# Reading a nanobody's interface with a bacterial DUF192 protein

The starting design is a 116-residue nanobody that rests its three binding loops, the CDRs, against strands of a bacterial DUF192 domain-containing protein, while its framework reaches the target's C-terminal end.

Target: MITRKSYFYLLVITSYISIIYSSSSLSNNPNSLSELKNWGKGVVTVQTTKTENAKFRVVIAKSNKERRQGLMHIESMKDNEGMIFIFNPPRKVSMWMRNTPMTLDMIFINKDGEIITIENSATPYSTKGIPSNGSIKWVLEINGGLSERLNIKAGDSVKLSTIEALAEE

Starting nanobody: EVQLVESGGGLVQAGGSLRLFCAASGFTLDGAIMAWLRQAPGKRREWVALIPNPDDTDYADSVKDRFTISRDNAKNTVSLQMNSLKPEDTAIYFCARPEYDNGALWGQGTQVTVSS

Backbone model:
């Protein structure tokens, strides 16, 4: 049993659920991820059981502040864009759509890079927690409905290629 | 051996143009994700341009509409066309192949100096 304490959740992370709040640090949303200045960048590759690969240009949410902000207030993104949330160490999480106007698919990826759960077309603005249903290292958020259109399923392998844009002095 | 080698750097006056090249050896660029990054003196390294697929490119805001990343699979090279150069574009420019699970294959870098 996890015994850690987090006051900003009002919940102790246990075996299944962590609620992640996104704070609003952006006041304008010109309908693109470019408003997220100085965030890490990368490319996610989803390898299905077929020979198809799907690639997404992603913004990386790795700090507590970045994960809290997420895609809040972002009104659109392209079908080849997304956000990847990094959880290190891997743990059970709960995501939500607070202050999030887009419809999103949430793809939960375990420590081995395997998709374990997909929440299809999460409802905009919902404060209902969406559990990972297992320990995960990544959550990939992409346009709602896209995982079905691209035949992305639980069991598929996910790889992340990062750009070290802000790692150096 | 697997290498990336940048070339085409040099001194250029503000408003000028320069084309950088990145030659890959020991692997083919076809299917690879490729990027350009730069590091100015005393600054953190920053992303400049990204090409995950031949028809899919992205740019940092500071260079958008001035720089163009492209790929030539026949020559196994990636290039960066840099137009309307400014003194703040002065940096060492690195070609990189981002690898999975953090990290990258890096070139040695090529110096670009933009004089006012």
């Amino acid at each position: 049993m996890i015994t850690r304490k987090s006051y900003f959740y009002l919940l102790v992370i246990t075996s299944y659920i962590s609620i992640i709040y996104s704070s609003s640090s952006l006041s304008n949303n010109p309908n693109s991820l470019s408003e997220l200045k100085n965030w890490g960048k990368g490319v996610v590759t989803v390898q299905t059981t077929k020979t198809e690969n799907a690639k997404f240009r992603v913004v990386i949410a790795k700090s507590n502040k970045e994960r809290r902000q997420g895609l809040m207030h972002i009104e659109s993104m392209k079908d080849n864009e997304g956000m990847i949330f990094i959880f290190n160490p891997p743990r059970k999480v709960s995501m939500w759509m607070r202050n999030t106007p887009m419809t999103l698919d949430m793809i939960f990826i375990n420590k081995d890079g395997e998709i374990i759960t997909i929440e299809n077309s999460a409802t905009p603005y919902s404060t209902k927690g969406i559990p990972s249903n297992g320990s995960i290292k990544w959550v990939l958020e992409i346009n709602g409905g896209l995982s079905e259109r691209l035949n992305i399923k639980a069991g598929d392998s996910v790889k992340l290629s990062t750009i070290e844009a802000l790692a150096e002095e | 051996e697997v290498q990336l080698v940048e070339s085409g750097g040099g001194l250029v006056q503000a408003g000028g143009s320069l084309r950088l090249f990145c030659a890959a050896s020991g692997f083919t660029l076809d299917g690879a994700i490729m990027a350009w990054l730069r590091q100015a003196p005393g600054k953190r390294r920053e992303w400049v341009a990204l090409i995950p697929n031949p028809d899919d490119t992205d740019y940092a805001d500071s260079v958008k509409d001035r720089f163009t990343i492209s790929r030539d699979n026949a020559k196994n090279t990636v290039s960066l066309q840099m137009n309307s150069l400014k003194p703040e574009d002065t940096a060492i420019y690195f070609c990189a192949r981002p690898e999975y699970d953090n990290g990258a294959l890096w070139g040695q870098g090529t110096q670009v100096t933009v004089s006012s």

Numbering runs sequentially along each chain, without an antibody scheme. In the binder's CDR1 and CDR2, Ile33, Leu50 and Pro52 gather around target Val43, while Asp56 and Asp58 pair with target Arg57. CDR3 follows the target from Lys159 to Ile163.

All structures and outcomes here come from computation, not experiment. Each variant carries one mutation and is compared with the parent, the best design so far.

## The CDR2 and CDR3 loops

Should Pro52 to Val, in CDR2, be considered a downgrade from the parent? No, it is a predicted upgrade. Proline lies against target Val43 and Arg57 and makes a backbone hydrogen bond to Lys55. Valine gives up that bond but packs against all three, and binder Asp58 gains a salt bridge to target Lys41. A branched hydrocarbon probably suits the nonpolar stems of lysine and arginine. Val52 is carried forward.

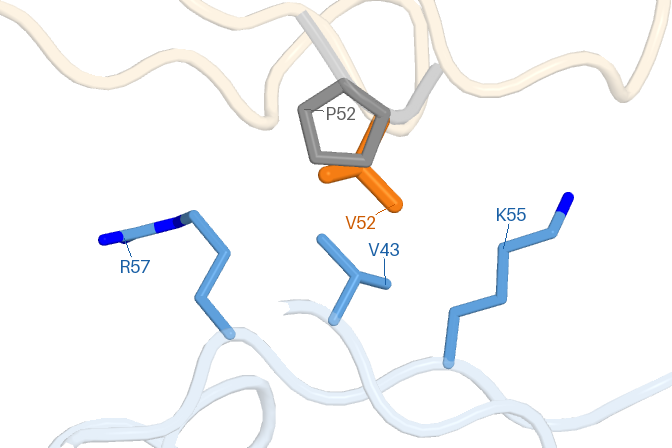
Pro52 to Val beside target Val43, Lys55 and Arg57, with the old side chain gray, the new one orange and target residues blue. Only one of the repeated predictions is pictured each time, with dashes for its possible hydrogen bonds; only those that persist from model to model count as bonds in the text.

Does Glu99 to Asp, in CDR3, give the target a stronger partner? No, a much weaker one is predicted. Both acids only graze target Leu160 and Ser161, with aspartate also brushing Thr162, but neighboring binder Tyr100 loses its packing on target Lys159. The shorter side chain may disturb the loop, though its own contacts do not explain so large a loss.

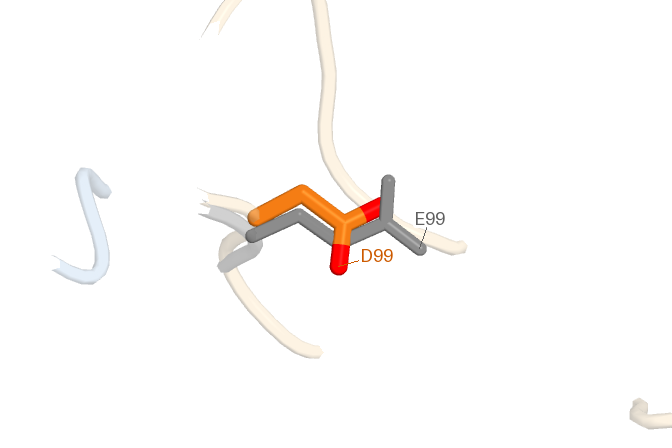
Glu99 to Asp, with the old binder laid onto the new pose and no target residue near enough to draw.

Is Leu50 to Ala, in CDR2, an improvement or a regression? A large regression in predicted binding. Leucine spans target Val43, Arg57 and Ile163, whereas alanine scarcely reaches Ile163. The pose shifts, and despite some new contacts, binder Val52 leaves target Val43 and Lys55, and binder Gly31 loses its backbone hydrogen bond to Lys55. Leucine's bulk appears to seat the surrounding loops.

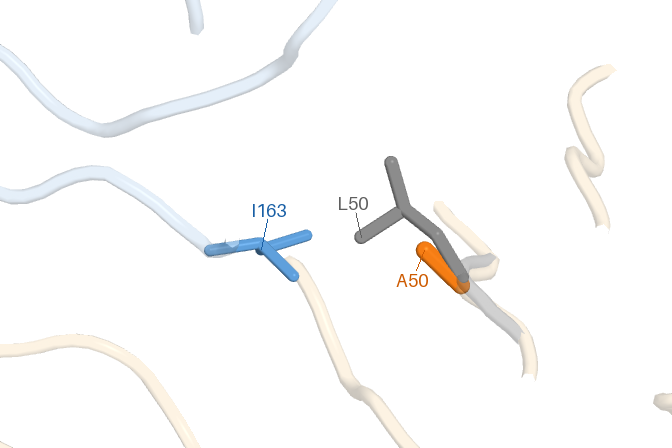
Leu50 to Ala near target Ile163, with the old binder laid onto the new pose.

Following Asp56 to Gln, in CDR2, how does the binder compare with the parent? It is expected to bind worse. Aspartate forms a salt bridge with target Arg57 and a hydrogen bond with Asn80; neutral glutamine keeps neither. Binder Val52 also slips off Arg57, and framework Leu37 off target Ala167. New bonds between binder Arg45 and target Glu168 do not appear to make up for the missing charge pair.

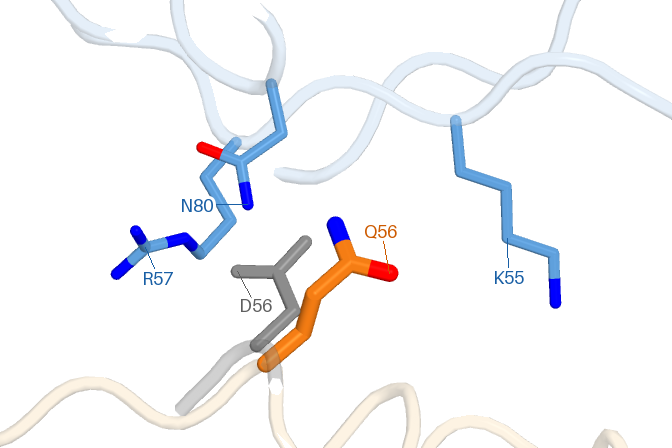
Asp56 to Gln beside target Lys55, Arg57 and Asn80.

## Side chains along the target's strands and helix

Is the Tyr100 to Thr variant, in CDR3, going to bind worse? Yes, the prediction is worse. Tyrosine packs against target Lys159, while threonine only skims Lys159, Leu160 and Ser161. An aromatic ring offers a broad face to lysine's long carbon chain, which a short side chain probably cannot match.

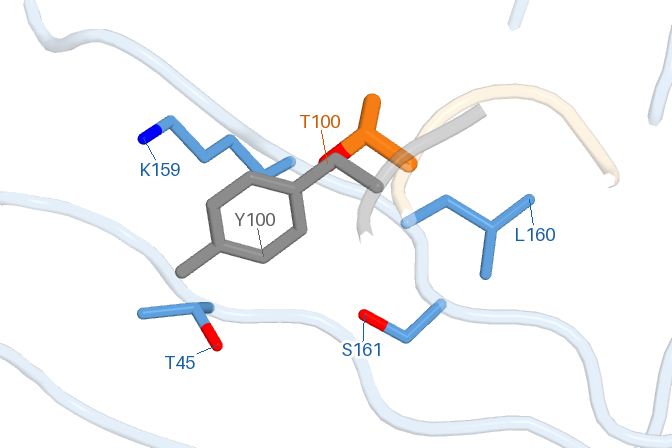
Tyr100 to Thr among target Thr45, Lys159, Leu160 and Ser161.

Is the effect of Asp58 to Tyr, in CDR2, enhancing, neutral or detrimental? Strongly detrimental to predicted affinity. Aspartate bridges two positive target residues, Lys41 and Arg57. Tyrosine still leans on Arg57 but forms neither salt bridge. Binder Val52 also loses target Arg57, and binder Pro98 loses target Ile163. Packing seems a poor substitute for negative charge here.

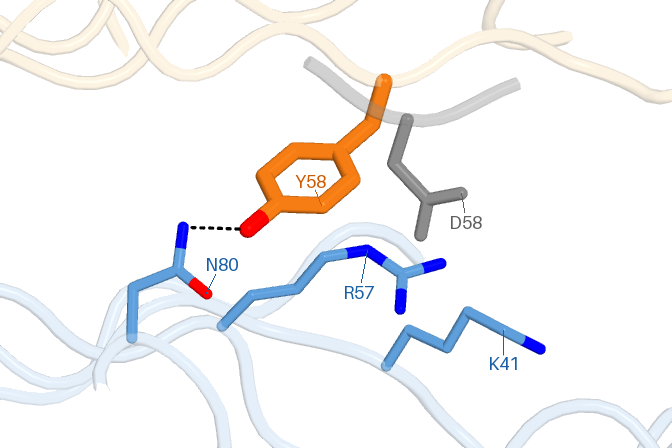
Asp58 to Tyr near target Lys41, Arg57 and Asn80.

Would Ile33 to Thr, in CDR1, count as a downgrade? Yes, a steep one is predicted. Isoleucine packs against target Val43, but threonine makes only glancing contact with Val43 and Lys55, and binder Val52 comes away from target Arg57. Threonine keeps the branching but is smaller and polar, so it likely covers this hydrophobic spot poorly.

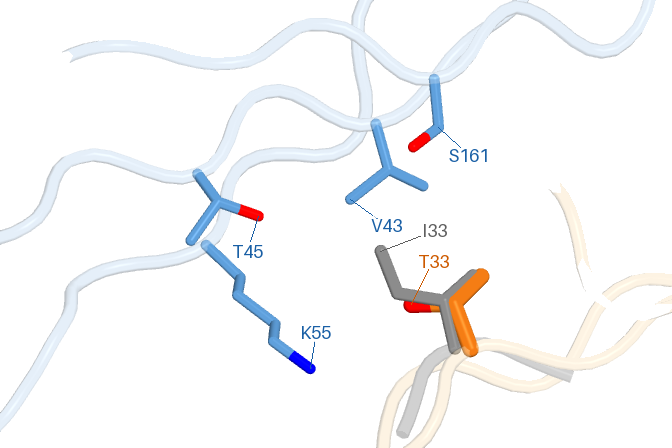
Ile33 to Thr among target Val43, Thr45, Lys55 and Ser161.

Does Gly103 to Leu, in CDR3, make a stronger partner for the target? No, a weaker one, as modelled. Glycine and leucine alike hardly touch target Leu166, so the added bulk buys no packing. The contacts leave the loss unexplained, although the loop may need glycine's backbone freedom.

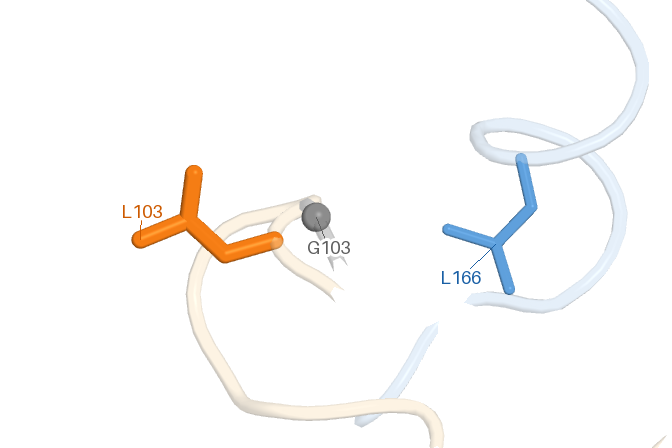
Gly103 to Leu near target Leu166.

In terms of binding, is Tyr100 to Glu an improvement or a regression? A large predicted regression. Glutamate keeps tyrosine's packing on target Lys159 and adds a salt bridge to it. Elsewhere, however, binder Val52 loses target Val43, and binder Pro98 loses target Ile163. An exposed charge pair competes with water and may be worth less than the ring and those hydrophobic contacts.

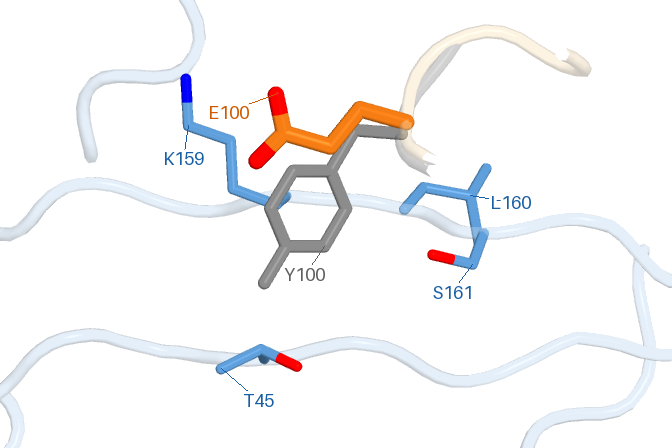
Tyr100 to Glu among target Thr45, Lys159, Leu160 and Ser161.

## The CDR3 backbone and the CDR2 edge

After Asp101 to Gly, in CDR3, how does the binder compare with the parent? It is predicted to bind better. In the parent, aspartate makes only faint contact with target Leu160. Glycine forms backbone-to-backbone hydrogen bonds with Leu160 and Thr162, plus a further backbone bond to Thr162, and binder Glu99 gains a backbone hydrogen bond to target Ser161. Removing the side chain probably lets the loop settle against this strand. Gly101 joins Val52 in the parent.

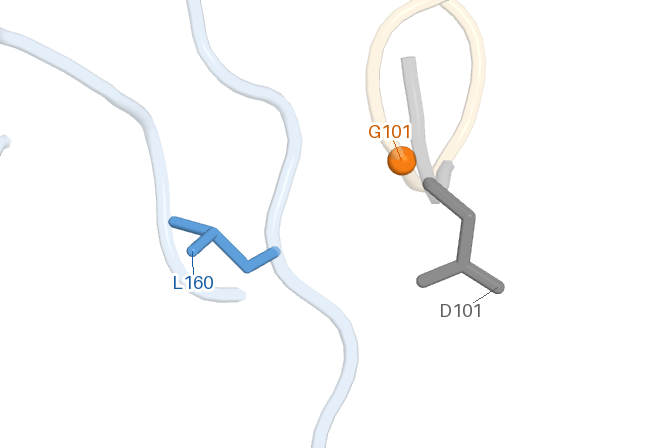
Asp101 to Gly beside target Leu160.

Will Pro98 to Leu, also in CDR3, make binding worse? No, the computed binding is better. Proline packs on target Ile163 and Leu166, and leucine on Ser161 and Leu166, while binder Gly101 gives up its extra bond to target Thr162. The larger hydrophobic side chain may fill the space between strand and helix more fully, though the contacts alone do not show why it wins. Leu98 is carried forward too.

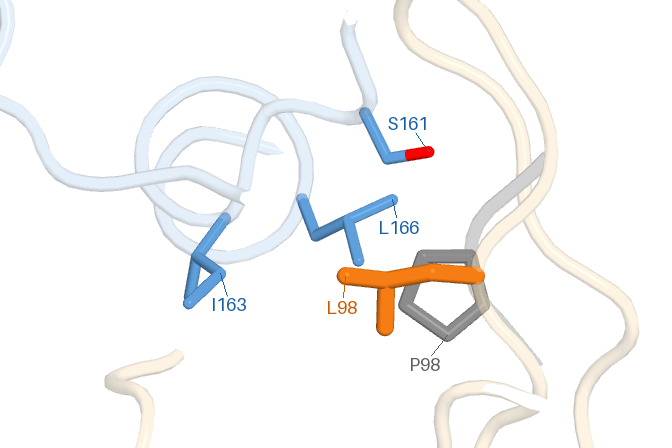
Pro98 to Leu among target Ser161, Ile163 and Leu166.

How would you classify Asp56 to Trp, in CDR2: enhancing, neutral or detrimental? Detrimental, by prediction. Aspartate's bonds to target Arg57 and Asn80 disappear, and in a shifted pose tryptophan packs on target Leu33, Ser34, Lys41, Val59 and Glu81. Other contacts form with target Lys37 and Lys41, but binder Leu50 leaves target Arg57 and Ile163, and binder Val52 leaves target Val43. Together with the glutamine variant, this suggests that the small acid helps hold CDR2 in place.

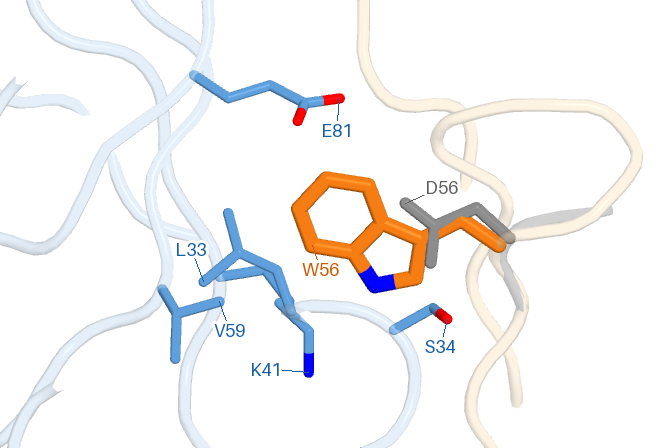
Asp56 to Trp with target Leu33, Ser34, Lys41, Val59 and Glu81, the old binder laid onto the new pose.

## CDR3 beside target Lys159 and Thr162

Should Tyr100 to Phe be considered a downgrade? No, it is essentially a lateral move in predicted binding. Both rings pack against target Lys159, which suggests that tyrosine's hydroxyl adds little. The parent keeps Tyr100.

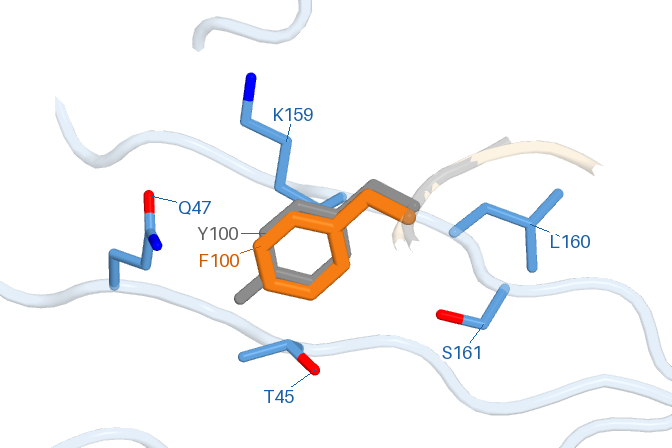
Tyr100 to Phe near target Thr45, Gln47, Lys159, Leu160 and Ser161.

Does Tyr100 to Trp give the target a stronger partner? No, it is expected to be a weaker one. Tryptophan retains the packing on target Lys159 and also reaches Thr45, so lost contacts do not account for the result. Taken with threonine, glutamate and phenylalanine, it suggests that a single six-membered ring fits best.

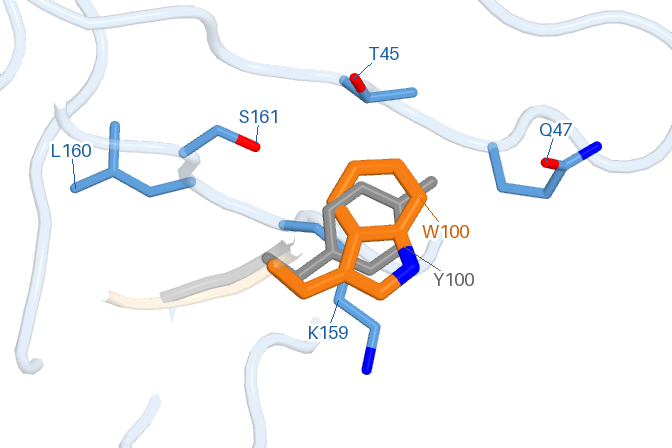
Tyr100 to Trp near target Thr45, Gln47, Lys159, Leu160 and Ser161.

Is Asn102 to Ser, in CDR3, an improvement or a regression? Neither; its predicted binding is on par with the parent's. Asparagine hydrogen-bonds to target Thr162 and packs on Ala165, while serine only brushes Thr162. Those contacts apparently contribute little overall. The parent keeps Asn102.

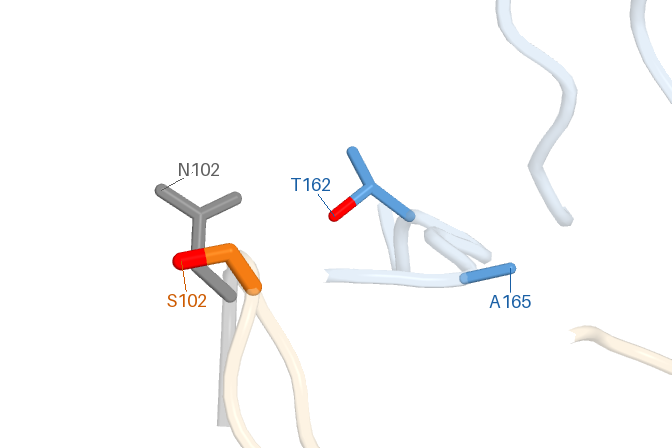
Asn102 to Ser beside target Thr162 and Ala165.

## What this target wants from a binder

The best design combines Pro52 to Val, Asp101 to Gly and Pro98 to Leu. It is predicted to bind far better than the starting design, with a confidently modelled interface.

Final nanobody: EVQLVESGGGLVQAGGSLRLFCAASGFTLDGAIMAWLRQAPGKRREWVALIVNPDDTDYADSVKDRFTISRDNAKNTVSLQMNSLKPEDTAIYFCARLEYGNGALWGQGTQVTVSS

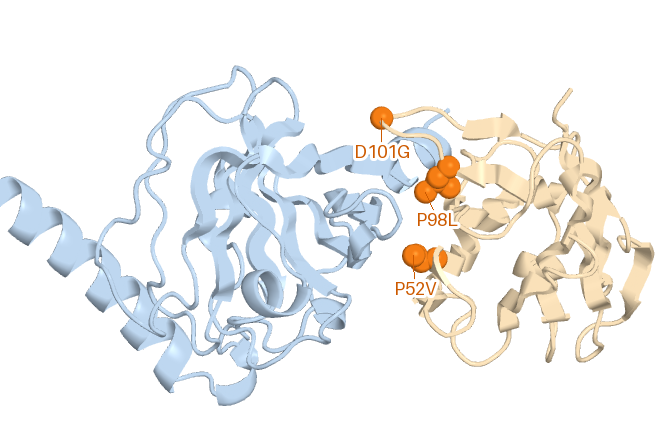
The final complex, with the target pale blue, the binder pale orange and side chains that differ from the start as orange spheres.

The predictions favor a hydrophobic cluster of binder Ile33, Leu50 and Val52 over target Val43, with Leu50 extending to Ile163. Beside it they favor two acids, binder Asp56 and Asp58, both paired with target Arg57 and the latter also with Lys41.

In CDR3, they favor Leu98 against target Ser161 and Leu166, and Gly101 with its backbone bonded to target Leu160 and Thr162. Binder position 100 does best with tyrosine or phenylalanine on target Lys159. Glu99 and Gly103 are preferred to the one alternative tried at each, while position 102 accepts asparagine or serine.

The predictions argue against shrinking the hydrophobic cluster or making it polar, replacing either CDR2 acid with a neutral residue, or putting a small, acidic or oversized side chain at position 100. They also warn against chasing a new salt bridge or extra packing that dislodges the binder's hydrophobic contacts with target Val43 and Ile163.